Lecture notes: an antibody on the antitoxin of a RelE/RelB system

The target surface covered here is a strand-rich patch flanked by loops and helices. Its centre offers aromatic and aliphatic side chains, its strand edge carries acidic residues, and a neighbouring loop adds a basic one. A binder therefore has to bring greasy bulk, positive charge and some negative charge, each to the right place. The target is the antitoxin of a RelE/RelB toxin-antitoxin system from Thermoactinomyces. The binder is an antibody Fv with a heavy chain (HC) and a light chain (LC). All structures and outcomes below, good or bad, are computed, not measured.

Target sequence: MQALLATEVRRNWSSVFDSVVRQKPQPIRKNRDHAWLINDQQLKDVLSRYRFTLKYEVDETGAYCGYLEEIDIVCDAPNLKELKKEVACDLIEYAKEYMEDFQLYYVAPNRKKHFPYVLHVLNQNNIQEVAALLDAEMEGA

Starting binder, HC then LC: VH: EVQLVESGGGLIQPGGSLRLSCVVSGFEFSKYFFSWIRQAPGKGLEWVSVIFFKGWTRYADSVKGRFTISRDSSQNTLYLQMNSLRAEDTAVYYCARLRRRFDAWGQGTLVTVSS VL: DIQMTQSPSPLSASVGDRVTITCQASQDDLGIYNWYQQKPGKAPKLLIHDIFKLRAGVPSRFSGSGSGTDFTFTISSLQPEDIATYYCQQLNPMTNTFGGGTKVEIK

Backbone model:
Amino acid sequence: MQALLATEVRRNWSSVFDSVVRQKPQPIRKNRDHAWLINDQQLKDVLSRYRFTLKYEVDETGAYCGYLEEIDIVCDAPNLKELKKEVACDLIEYAKEYMEDFQLYYVAPNRKKHFPYVLHVLNQNNIQEVAALLDAEMEGA
Amino acid sequence: EVQLVESGGGLIQPGGSLRLSCVVSGFEFSKYFFSWIRQAPGKGLEWVSVIFFKGWTRYADSVKGRFTISRDSSQNTLYLQMNSLRAEDTAVYYCARLRRRFDAWGQGTLVTVSS
Amino acid sequence: DIQMTQSPSPLSASVGDRVTITCQASQDDLGIYNWYQQKPGKAPKLLIHDIFKLRAGVPSRFSGSGSGTDFTFTISSLQPEDIATYYCQQLNPMTNTFGGGTKVEIK
């Protein structure tokens, strides 16, 4: 796909933006640097497989404890629904921290692989949508 | 101001029991896990136990079955019940709040187990 | 069970020296790695969380780095007030392990 020069994008911004929204992604270049414009729905489609595995246990009092396999988050709650909400809250907090210090997180090898998950979390509209990314599995079942 | 204050340490004979308390203030108690961490004289830090938001607990193997961590949200207080104490349990015991890191600690309370 | 091997212990250096402390985890379980400072008679104090993120108010001469099983804590220019014991920590959802500590002393 042919990249547009950054000056052409600036000169024709409205046309380029409308094309990206309604049609297809657009690569852009400035000297040897490359970037992409992509609309929200196509980004969601690219990120759709970045879901979480929530492993959990239930103790003798009926309390739930769970953790994610993909990102280092652990919580407990009185039931599975509340456990998912607590994990979703922590995921959103982590994703915001990741983006605030992006250059430190993204270059770290054990944190770089979190990026598509972080972006997928931030692309959700509310906590319920983030909770829907969690696939719960009882340990030992 | 975030504060954690331990109490209940002292001298006890082997086989005895003690209950440590940690009173917290300056933050929302329900938003954190809590741990006890201990340090024997001249030694490094050793994690002892953790309690989650709603009372889920984990213990170091060295104390499992003898120590019980608990929390009372109405009094903003964390407890460590220590039974069947041994000489190797002699340490300063710290409480610390936990959310991915121990960012606030108490000053510690000394437990000495000796004849 | 994760073992954290911390070195050197102890360490002597002069004021102004670059000090490097390393920590090695026995396996790569993608946990959270933190660094603590403990001055004599005081409780430990968090300096660095999640490998490289300085806690607010921590001087910029402190830094952290690493990946996989190997993690490094650096003081770029040692100051007299940096005399302390430093601990690394691995935090995984179900485990919590401290390194053995590194006592930093002035020559």
């Amino acid at each position: 796909m042919q990249a547009l020069l950054a000056t052409e994008v600036r000169r024709n911004w409205s046309s380029v933006f409308d094309s990206v929204v309604r049609q297809k992604p657009q690569p852009i270049r400035k000297n040897r640097d490359h970037a992409w414009l992509i609309n929200d729905q196509q980004l969601k489609d690219v990120l759709s497989r970045y879901r979480f595995t929530l492993k959990y246990e239930v103790d003798e009092t009926g309390a739930y404890c769970g953790y994610l396999e993909e990102i280092d988050i652990v919580c407990d709650a009185p039931n599975l629904k509340e456990l998912k909400k607590e994990v979703a809250c922590d995921l959103i907090e982590y994703a915001k921290e990741y983006m605030e210090d992006f250059q430190l997180y993204y270059v770290a090898p054990n944190r770089k692989k979190h990026f598509p998950y972080v972006l997928h979390v931030l692309n959700q509209n509310n906590i319920q949508e983030v909770a829907a990314l969690l696939d719960a599995e009882m340990e030992g079942a | 101001e975030v504060q954690l204050v331990e109490s209940g340490g002292g001298l006890i004979q082997p086989g005895g029991s003690l209950r440590l308390s940690c009173v917290v203030s300056g933050f929302e108690f329900s938003k954190y896990f809590f741990s006890w961490i201990r340090q024997a004289p001249g030694k490094g830090l050793e994690w002892v136990s953790v309690i989650f938001f709603k009372g889920w607990t984990r213990y170091a193997d060295s104390v499992k079955g003898r120590f019980t961590i608990s929390r009372d949200s109405s009094q903003n207080t964390l407890y460590l019940q220590m039974n069947s104490l041994r000489a190797e349990d002699t340490a300063v015991y710290y409480c610390a709040r936990l959310r991915r890191r121990f960012d606030a600690w108490g000053q510690g309370t000394l437990v000495t187990v000796s004849s | 069970d994760i073992q954290m091997t911390q070195s050197p212990s102890p360490l002597s250096a002069s004021v102004g020296d670059r000090v490097t402390i390393t920590c090695q985890a026995s396996q790569d379980d993608l946990g959270i790695y933190n660094w603590y400072q403990q001055k004599p008679g005081k409780a430990p104090k968090l300096l660095i969380h999640d490998i490289f993120k300085l806690r607010a108010g921590v001087p910029s001469r402190f830094s952290g780095s690493g990946s996989g099983t190997d993690f490094t804590f650096t003081i770029s220019s040692l100051q007299p007030e940096d005399i302390a014991t430093y601990y690394c920590q691995q935090l995984n959802p179900m485990t919590n392990t401290f390194g053995g500590g590194t006592k930093v002393e002035i020559k």

Numbering runs sequentially along each chain. In the starting model, HC CDR-H2 lies along the target strand at Asp76. Phe52 touches Cys65, Val74 and Asp76, and Trp56 spans Glu57 to Asp76. The backbones of residues 53 to 56 hydrogen-bond to Asp76. HC Arg99 and Arg100 form salt bridges with target helix acids. On the LC, Asp50 pairs with target Arg111, Lys53 pairs with Asp101, and Pro93 and Met94 meet Tyr67. Each variant below is compared with the parent, the best design so far.

1. The first variant carries two mutations, HC threonine 57 to serine in CDR-H2 and LC leucine 30 to proline in CDR-L1. It is superior to its parent by the score and becomes the new parent. HC residue 57 has no steady target contact before or after. LC Leu30 rests against target Lys113, and Pro30 gives that contact up. The contacts do not explain the gain, and the two mutations cannot be separated.

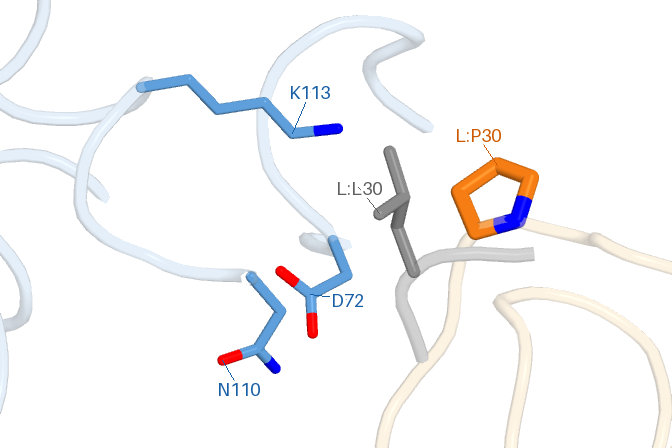
LC leucine 30 to proline near target Asp72, Asn110 and Lys113, with the old side chain gray, the new one orange and the target blue. The close-ups each come from a single predicted structure, whose polar contacts are dashed; only those that persist from model to model count as bonds in the text.

2. Here HC arginine 58 to lysine, in CDR-H2, is the only mutation. The variant scores level with the parent, which is kept. Arg58 forms a salt bridge with target Glu57, and in this model Lys58 has no steady contact, while nearby HC Lys54 picks up Ala77. A likely reading is that the salt bridge at this edge contributes little to the score.

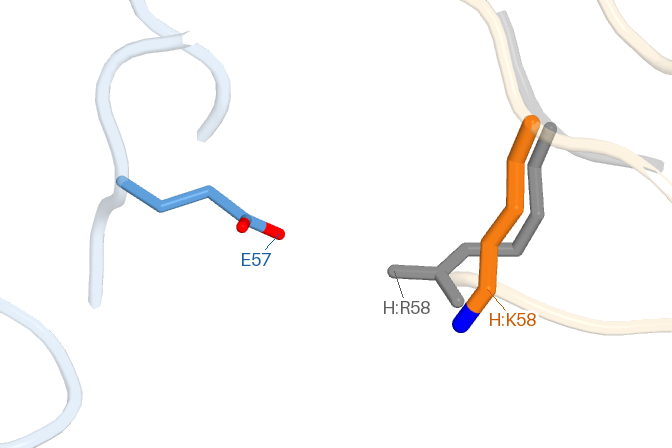
HC arginine 58 to lysine, shown with target Glu57.

3. LC methionine 94 to phenylalanine, in CDR-L3, is tested alone. It is expected neither to help nor to hurt, so the parent stays. Met94 touches target Cys65, whereas Phe94 reaches Cys65, Tyr67 and Val74. The flat, greasy ring suits this patch, yet the added contacts bring no predicted gain. Counting neighbours is not the same as predicting affinity.

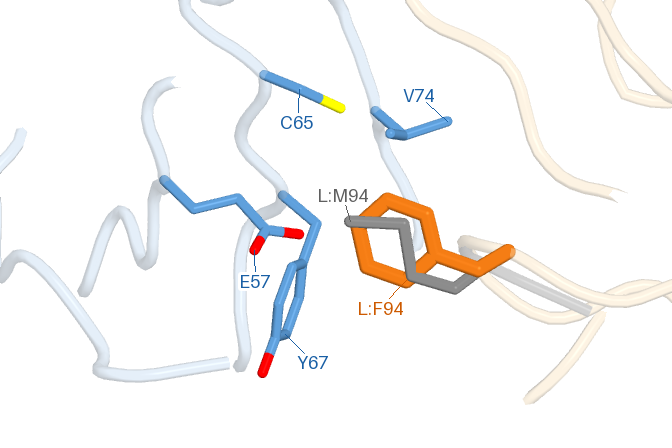
LC methionine 94 to phenylalanine beside target Glu57, Cys65, Tyr67 and Val74.

4. Two CDR-H2 mutations come together: HC phenylalanine 52 to tryptophan and HC lysine 54 to serine. The variant is predicted to destabilize the complex, and the parent is retained. Phe52 touches target Cys65, Val74, Cys75 and Asp76, but Trp52 keeps only Val74 and Asp76. Ser54 still hydrogen-bonds to Asp76, though the lysine's positive charge is gone. HC Gly55 also loses its backbone bond to Asp76. Perhaps the larger ring fits less well here, but the pair cannot be split.

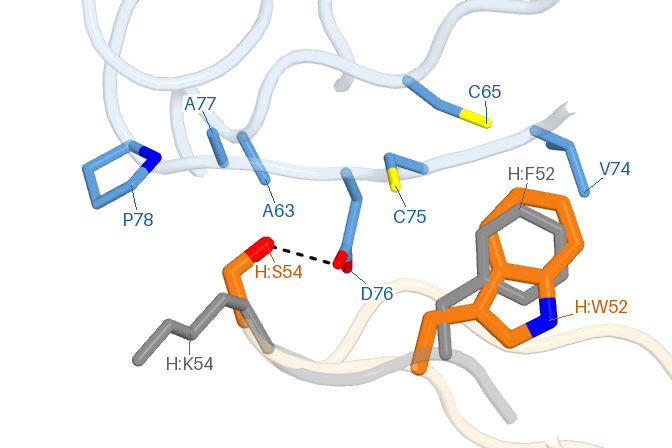
HC phenylalanine 52 to tryptophan and lysine 54 to serine, near target Cys65, Val74, Cys75 and Asp76.

5. This variant pairs HC phenylalanine 53 to threonine, in CDR-H2, with LC lysine 53 to arginine, in CDR-L2. It is predicted to boost binding and is carried forward as the parent. Thr53 keeps the backbone hydrogen bond to target Asp76 and adds another hydrogen bond to it, a plausible benefit of a polar side chain beside an acid. LC Lys53 gives up salt bridges with Glu97 and Asp101, while Arg53 lies against Leu104 and Tyr105 and hydrogen-bonds to Tyr105. Neither mutation can be credited alone.

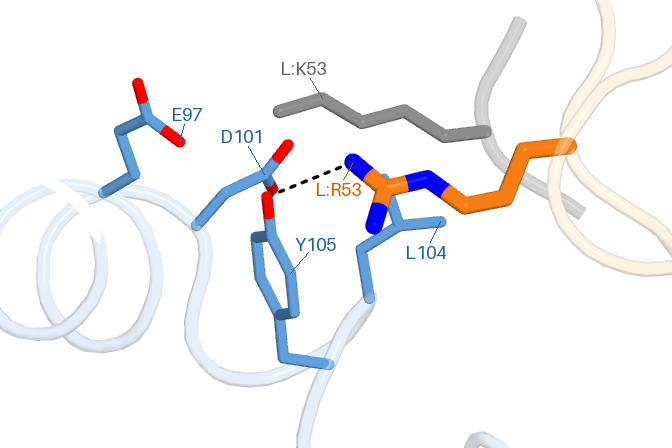
LC lysine 53 to arginine, with target Glu97, Asp101, Leu104 and Tyr105.

6. LC proline 30 to tryptophan, in CDR-L1, is a single mutation. The variant scores above the parent and replaces it. Pro30 has no steady contact. Trp30 covers target Tyr67, Ile71, Asp72, Ile73 and Val74, and its side chain hydrogen-bonds to the backbone of Leu68 and Ile71. Tryptophan probably suits this site because it joins a broad greasy surface to a polar group. In the same model, HC Arg100 gains contact with Asp72 and LC Asp50 with Arg111.

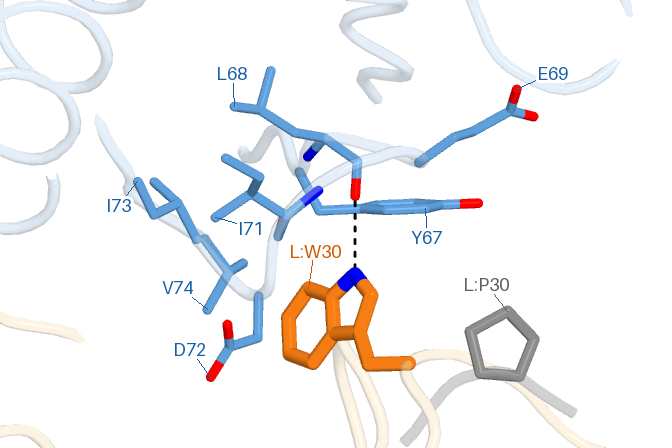
LC proline 30 to tryptophan among target Tyr67, Leu68, Ile71, Asp72, Ile73 and Val74.

7. HC arginine 58 to lysine returns, now on the new parent. Again the score hardly moves, and the parent is unchanged. Both Arg58 and Lys58 form the salt bridge with target Glu57 this time. The simplest inference is that either positive side chain will serve opposite this acid.

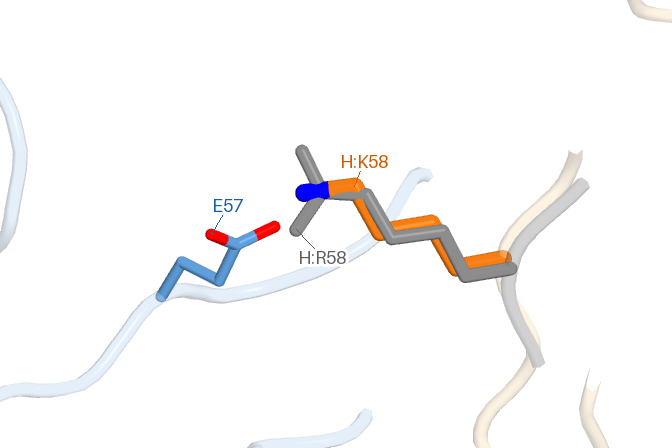
HC arginine 58 to lysine on the newer parent, with target Glu57.

8. The mutations are LC tryptophan 30 to leucine, in CDR-L1, and LC proline 93 to valine, in CDR-L3. Together they are predicted to diminish binding severely, so the parent remains. Leu30 loses every contact made by Trp30 and only grazes target Lys113. Val93 still touches Tyr67, as Pro93 does. HC Arg100 also loses Asp72. The likely cost is the tryptophan's greasy area and hydrogen bonding, though the valine may share the blame.

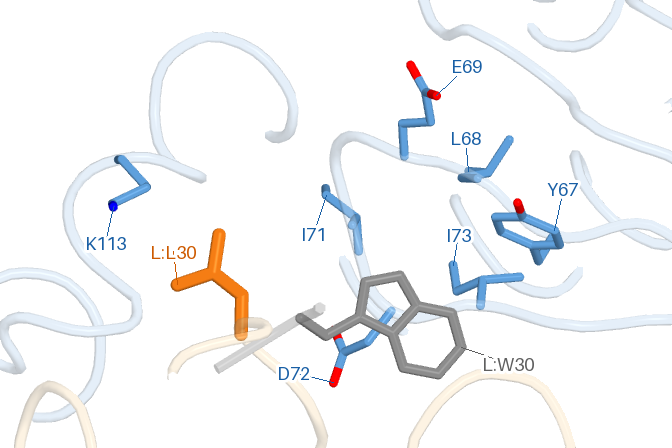
LC tryptophan 30 to leucine, with target Tyr67, Leu68, Ile71, Asp72, Ile73 and Lys113.

9. HC lysine 54 to arginine and HC glycine 55 to alanine sit side by side in CDR-H2. The variant is far inferior by the score and is not carried forward. In the parent, both residues hydrogen-bond to target Asp76 through their backbones, and Lys54 also lies against that acid. The variant's modelled placement is too uncertain to read new contacts. Arginine keeps the positive charge, so the methyl group added at 55 may be the problem, but this pair cannot prove it.

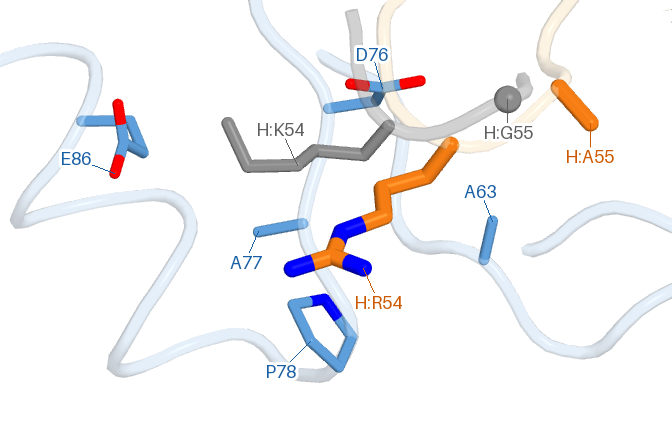
HC lysine 54 to arginine and glycine 55 to alanine, near target Asp76, Ala77 and Glu86.

10. LC tryptophan 30 to tyrosine, in CDR-L1, is joined by LC leucine 91 to isoleucine, in CDR-L3. The variant scores below the parent, which stays in place. Tyr30 leaves the patch that Trp30 covers and rests on target Lys113 instead. Residue 91 has no steady contact in either form. Tyrosine is aromatic and polar too, so the larger size of tryptophan may be what holds this site, with a possible contribution from 91 left open.

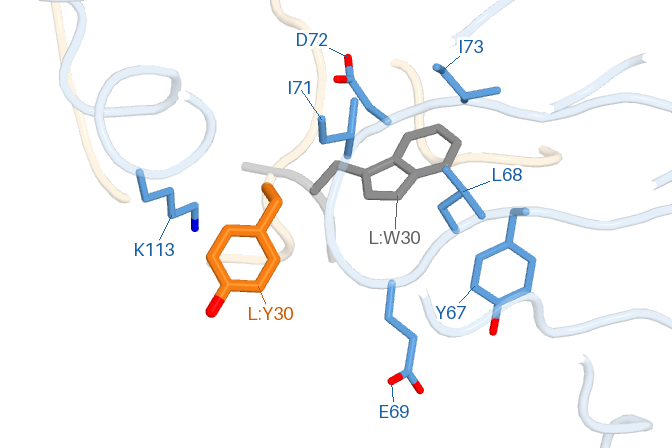
LC tryptophan 30 to tyrosine, with target Tyr67, Leu68, Ile71, Asp72, Ile73 and Lys113.

11. HC tryptophan 56 to glutamate, in CDR-H2, comes with LC arginine 53 to lysine, in CDR-L2. This variant is expected to hurt binding badly, and the parent is kept. Trp56 touches target Asp59, Ala63, Cys65 and Asp76, with a backbone hydrogen bond to Asp76, while LC Arg53 lies on Leu104. No reliable placement emerges for the variant. Glutamate would bring negative charge towards two acids, a plausible cause of repulsion, but the pair leaves the shares unknown.

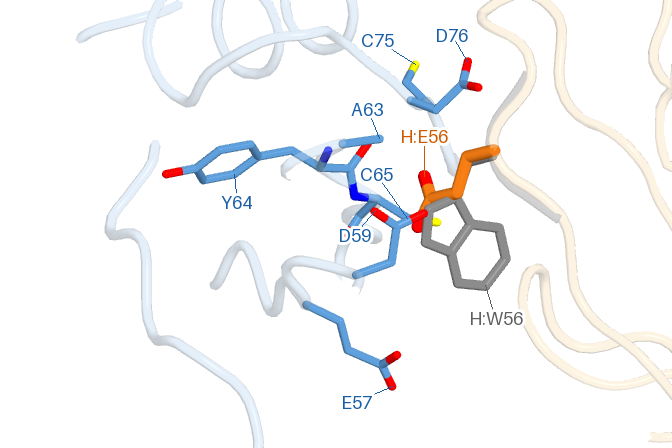
HC tryptophan 56 to glutamate, laid onto the earlier design's pose, with target Asp59, Ala63, Cys65 and Asp76.

12. Three mutations arrive together: HC glycine 55 to asparagine, LC phenylalanine 52 to histidine and LC proline 93 to valine. The complex is predicted to be strongly destabilized, and the parent stands. In the parent, Gly55 hydrogen-bonds to target Asp76 through its backbone, LC Phe52 covers Ala108 and Pro109, and Pro93 touches Tyr67. The variant's contacts cannot be trusted. Replacing greasy phenylalanine with more polar histidine may cost something, but no single mutation can be blamed.

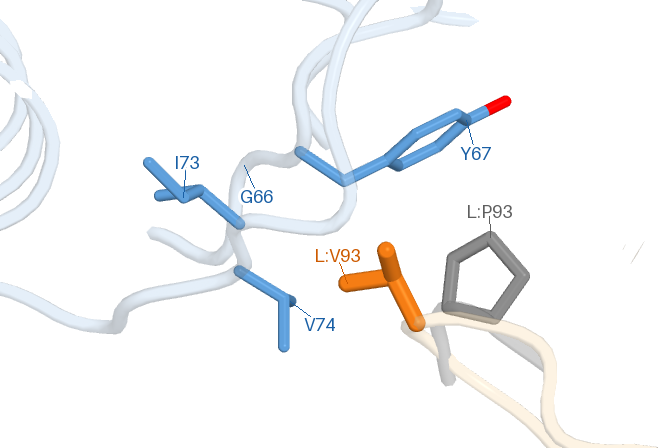
LC proline 93 to valine, laid onto the earlier design's pose, with target Gly66, Tyr67, Ile73 and Val74.

13. HC tryptophan 56 to glycine, LC aspartate 29 to leucine and LC methionine 94 to phenylalanine are combined. The variant is superior by the score and becomes the parent. Gly56 loses the tryptophan's side-chain contacts but keeps the backbone hydrogen bond to target Asp76, and HC Ser57 gains one to Asp59. LC Leu29 now touches Tyr67 and Glu69, where Asp29 touches nothing. Phe94 adds Gly66 and Val74 to the contacts of Met94. Added greasy contact around Tyr67 may help, but the credit stays shared.

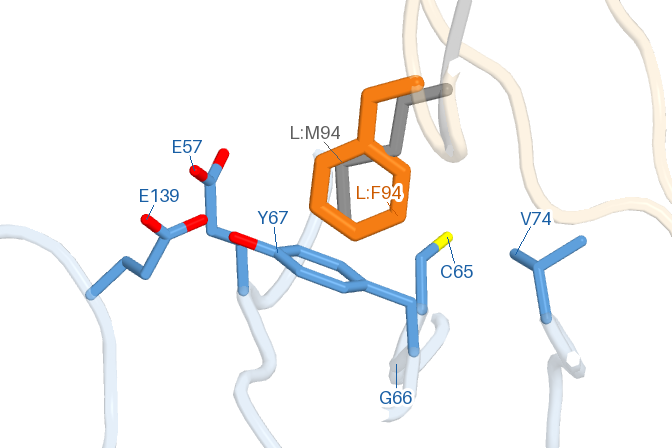
LC methionine 94 to phenylalanine, with target Glu57, Cys65, Gly66, Tyr67, Val74 and Glu139.

14. CDR-H2 takes three mutations: HC glycine 55 to leucine, glycine 56 to isoleucine and arginine 58 to glycine. The variant scores far below the parent and is set aside. In the parent, both glycines hydrogen-bond to target Asp76 through their backbones, and Arg58 pairs with Glu57. The new model gives no dependable placement. Bulky side chains may not fit where the loop runs close to the strand, though the lost positive charge could matter as well.

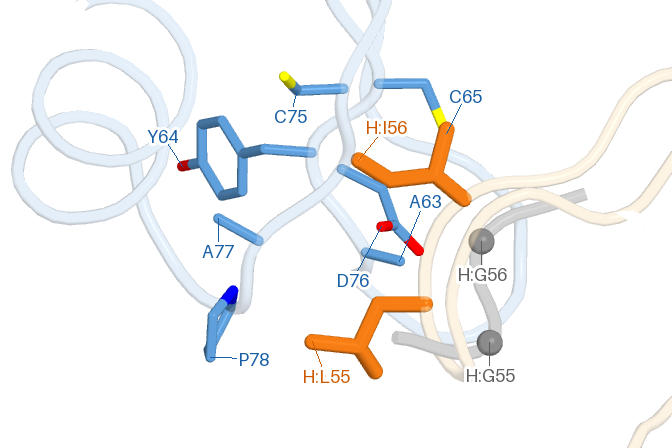
HC glycine 55 to leucine and glycine 56 to isoleucine, laid onto the earlier design's pose, with target Cys65, Cys75 and Asp76.

15. LC phenylalanine 94 to leucine, in CDR-L3, stands alone. Its predicted effect is neutral, and the parent is unchanged. Phe94 touches target Glu57, Cys65, Gly66, Tyr67 and Val74, whereas Leu94 keeps only Tyr67, and LC Pro93 loses Val74. Since both side chains are greasy, that shared character may be enough here.

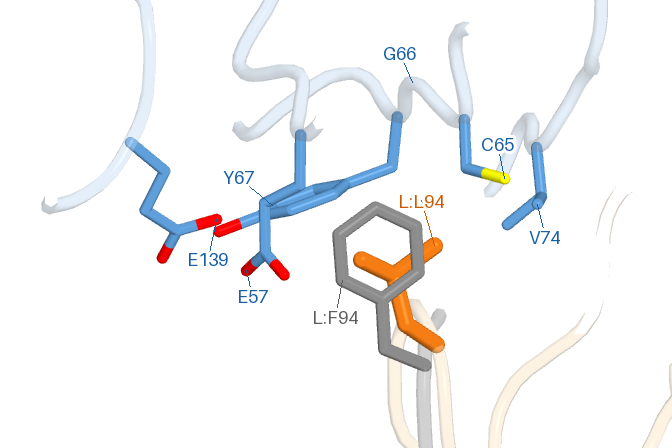
LC phenylalanine 94 to leucine, with target Glu57, Cys65, Gly66, Tyr67 and Val74.

16. The last variant changes LC leucine 29 to arginine, aspartate 50 to asparagine and arginine 53 to tyrosine. It is predicted to weaken binding greatly, so the parent holds. Arg29 loses the contacts with target Tyr67 and Glu69. Asn50 has only faint contacts, in place of a hydrogen bond to Asn110 and a salt bridge with Arg111. Tyr53 keeps Leu104 and adds Arg111. Losing the negative charge opposite Arg111 is a plausible cost, but three mutations moved at once.

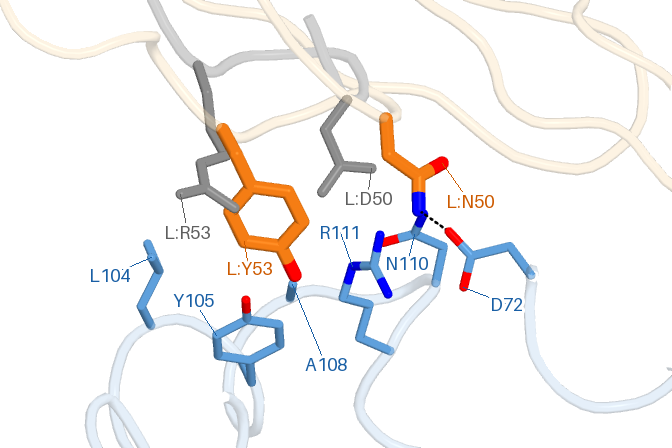
LC arginine 53 to tyrosine and aspartate 50 to asparagine, with target Leu104, Asn110 and Arg111.

The best design overall is the variant of paragraph 13, which scores far above the starting binder.

Final binder, HC then LC: VH: EVQLVESGGGLIQPGGSLRLSCVVSGFEFSKYFFSWIRQAPGKGLEWVSVIFTKGGSRYADSVKGRFTISRDSSQNTLYLQMNSLRAEDTAVYYCARLRRRFDAWGQGTLVTVSS VL: DIQMTQSPSPLSASVGDRVTITCQASQDLWGIYNWYQQKPGKAPKLLIHDIFRLRAGVPSRFSGSGSGTDFTFTISSLQPEDIATYYCQQLNPFTNTFGGGTKVEIK

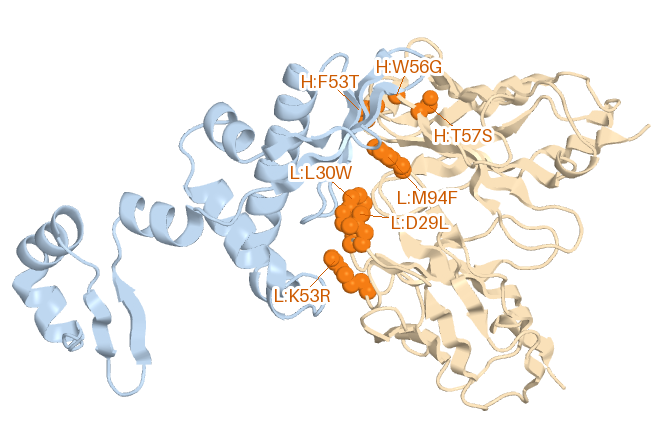
The whole final complex, target pale blue and binder pale orange, with the side chains that differ from the start as orange spheres.

What this target wants from a binder

The clearest lesson is at LC 30, in the middle of the patch. The predictions favor tryptophan: it gains over proline when changed alone, and variants with leucine or tyrosine score worse, each with a companion mutation. Around it, a greasy residue at LC 29 looks suitable, and LC 94 accepts methionine, phenylalanine or leucine. Proline at LC 93 is the safer choice, since both variants with valine fail, though never alone.

Along the strand at target Asp76, HC CDR-H2 works largely through its backbone. The predictions favor glycine at HC 55, as every variant replacing it does far worse, always with other mutations. Glycine at HC 56 belongs to the best design; glutamate and isoleucine there appear only in failures. Phenylalanine at HC 52, threonine at 53 and lysine at 54 are the choices to keep, on less certain evidence. At HC 58, arginine and lysine are interchangeable opposite Glu57.

Towards the neighbouring loop and helix, keep aspartate at LC 50 to face Arg111, phenylalanine at LC 52 and arginine at LC 53, remembering that none was tested alone. HC Arg100, never mutated, meets Asp72 in the final model. Avoid bulk at the CDR-H2 glycines, negative charge beside the target's acids, and small or merely similar replacements for the central tryptophan.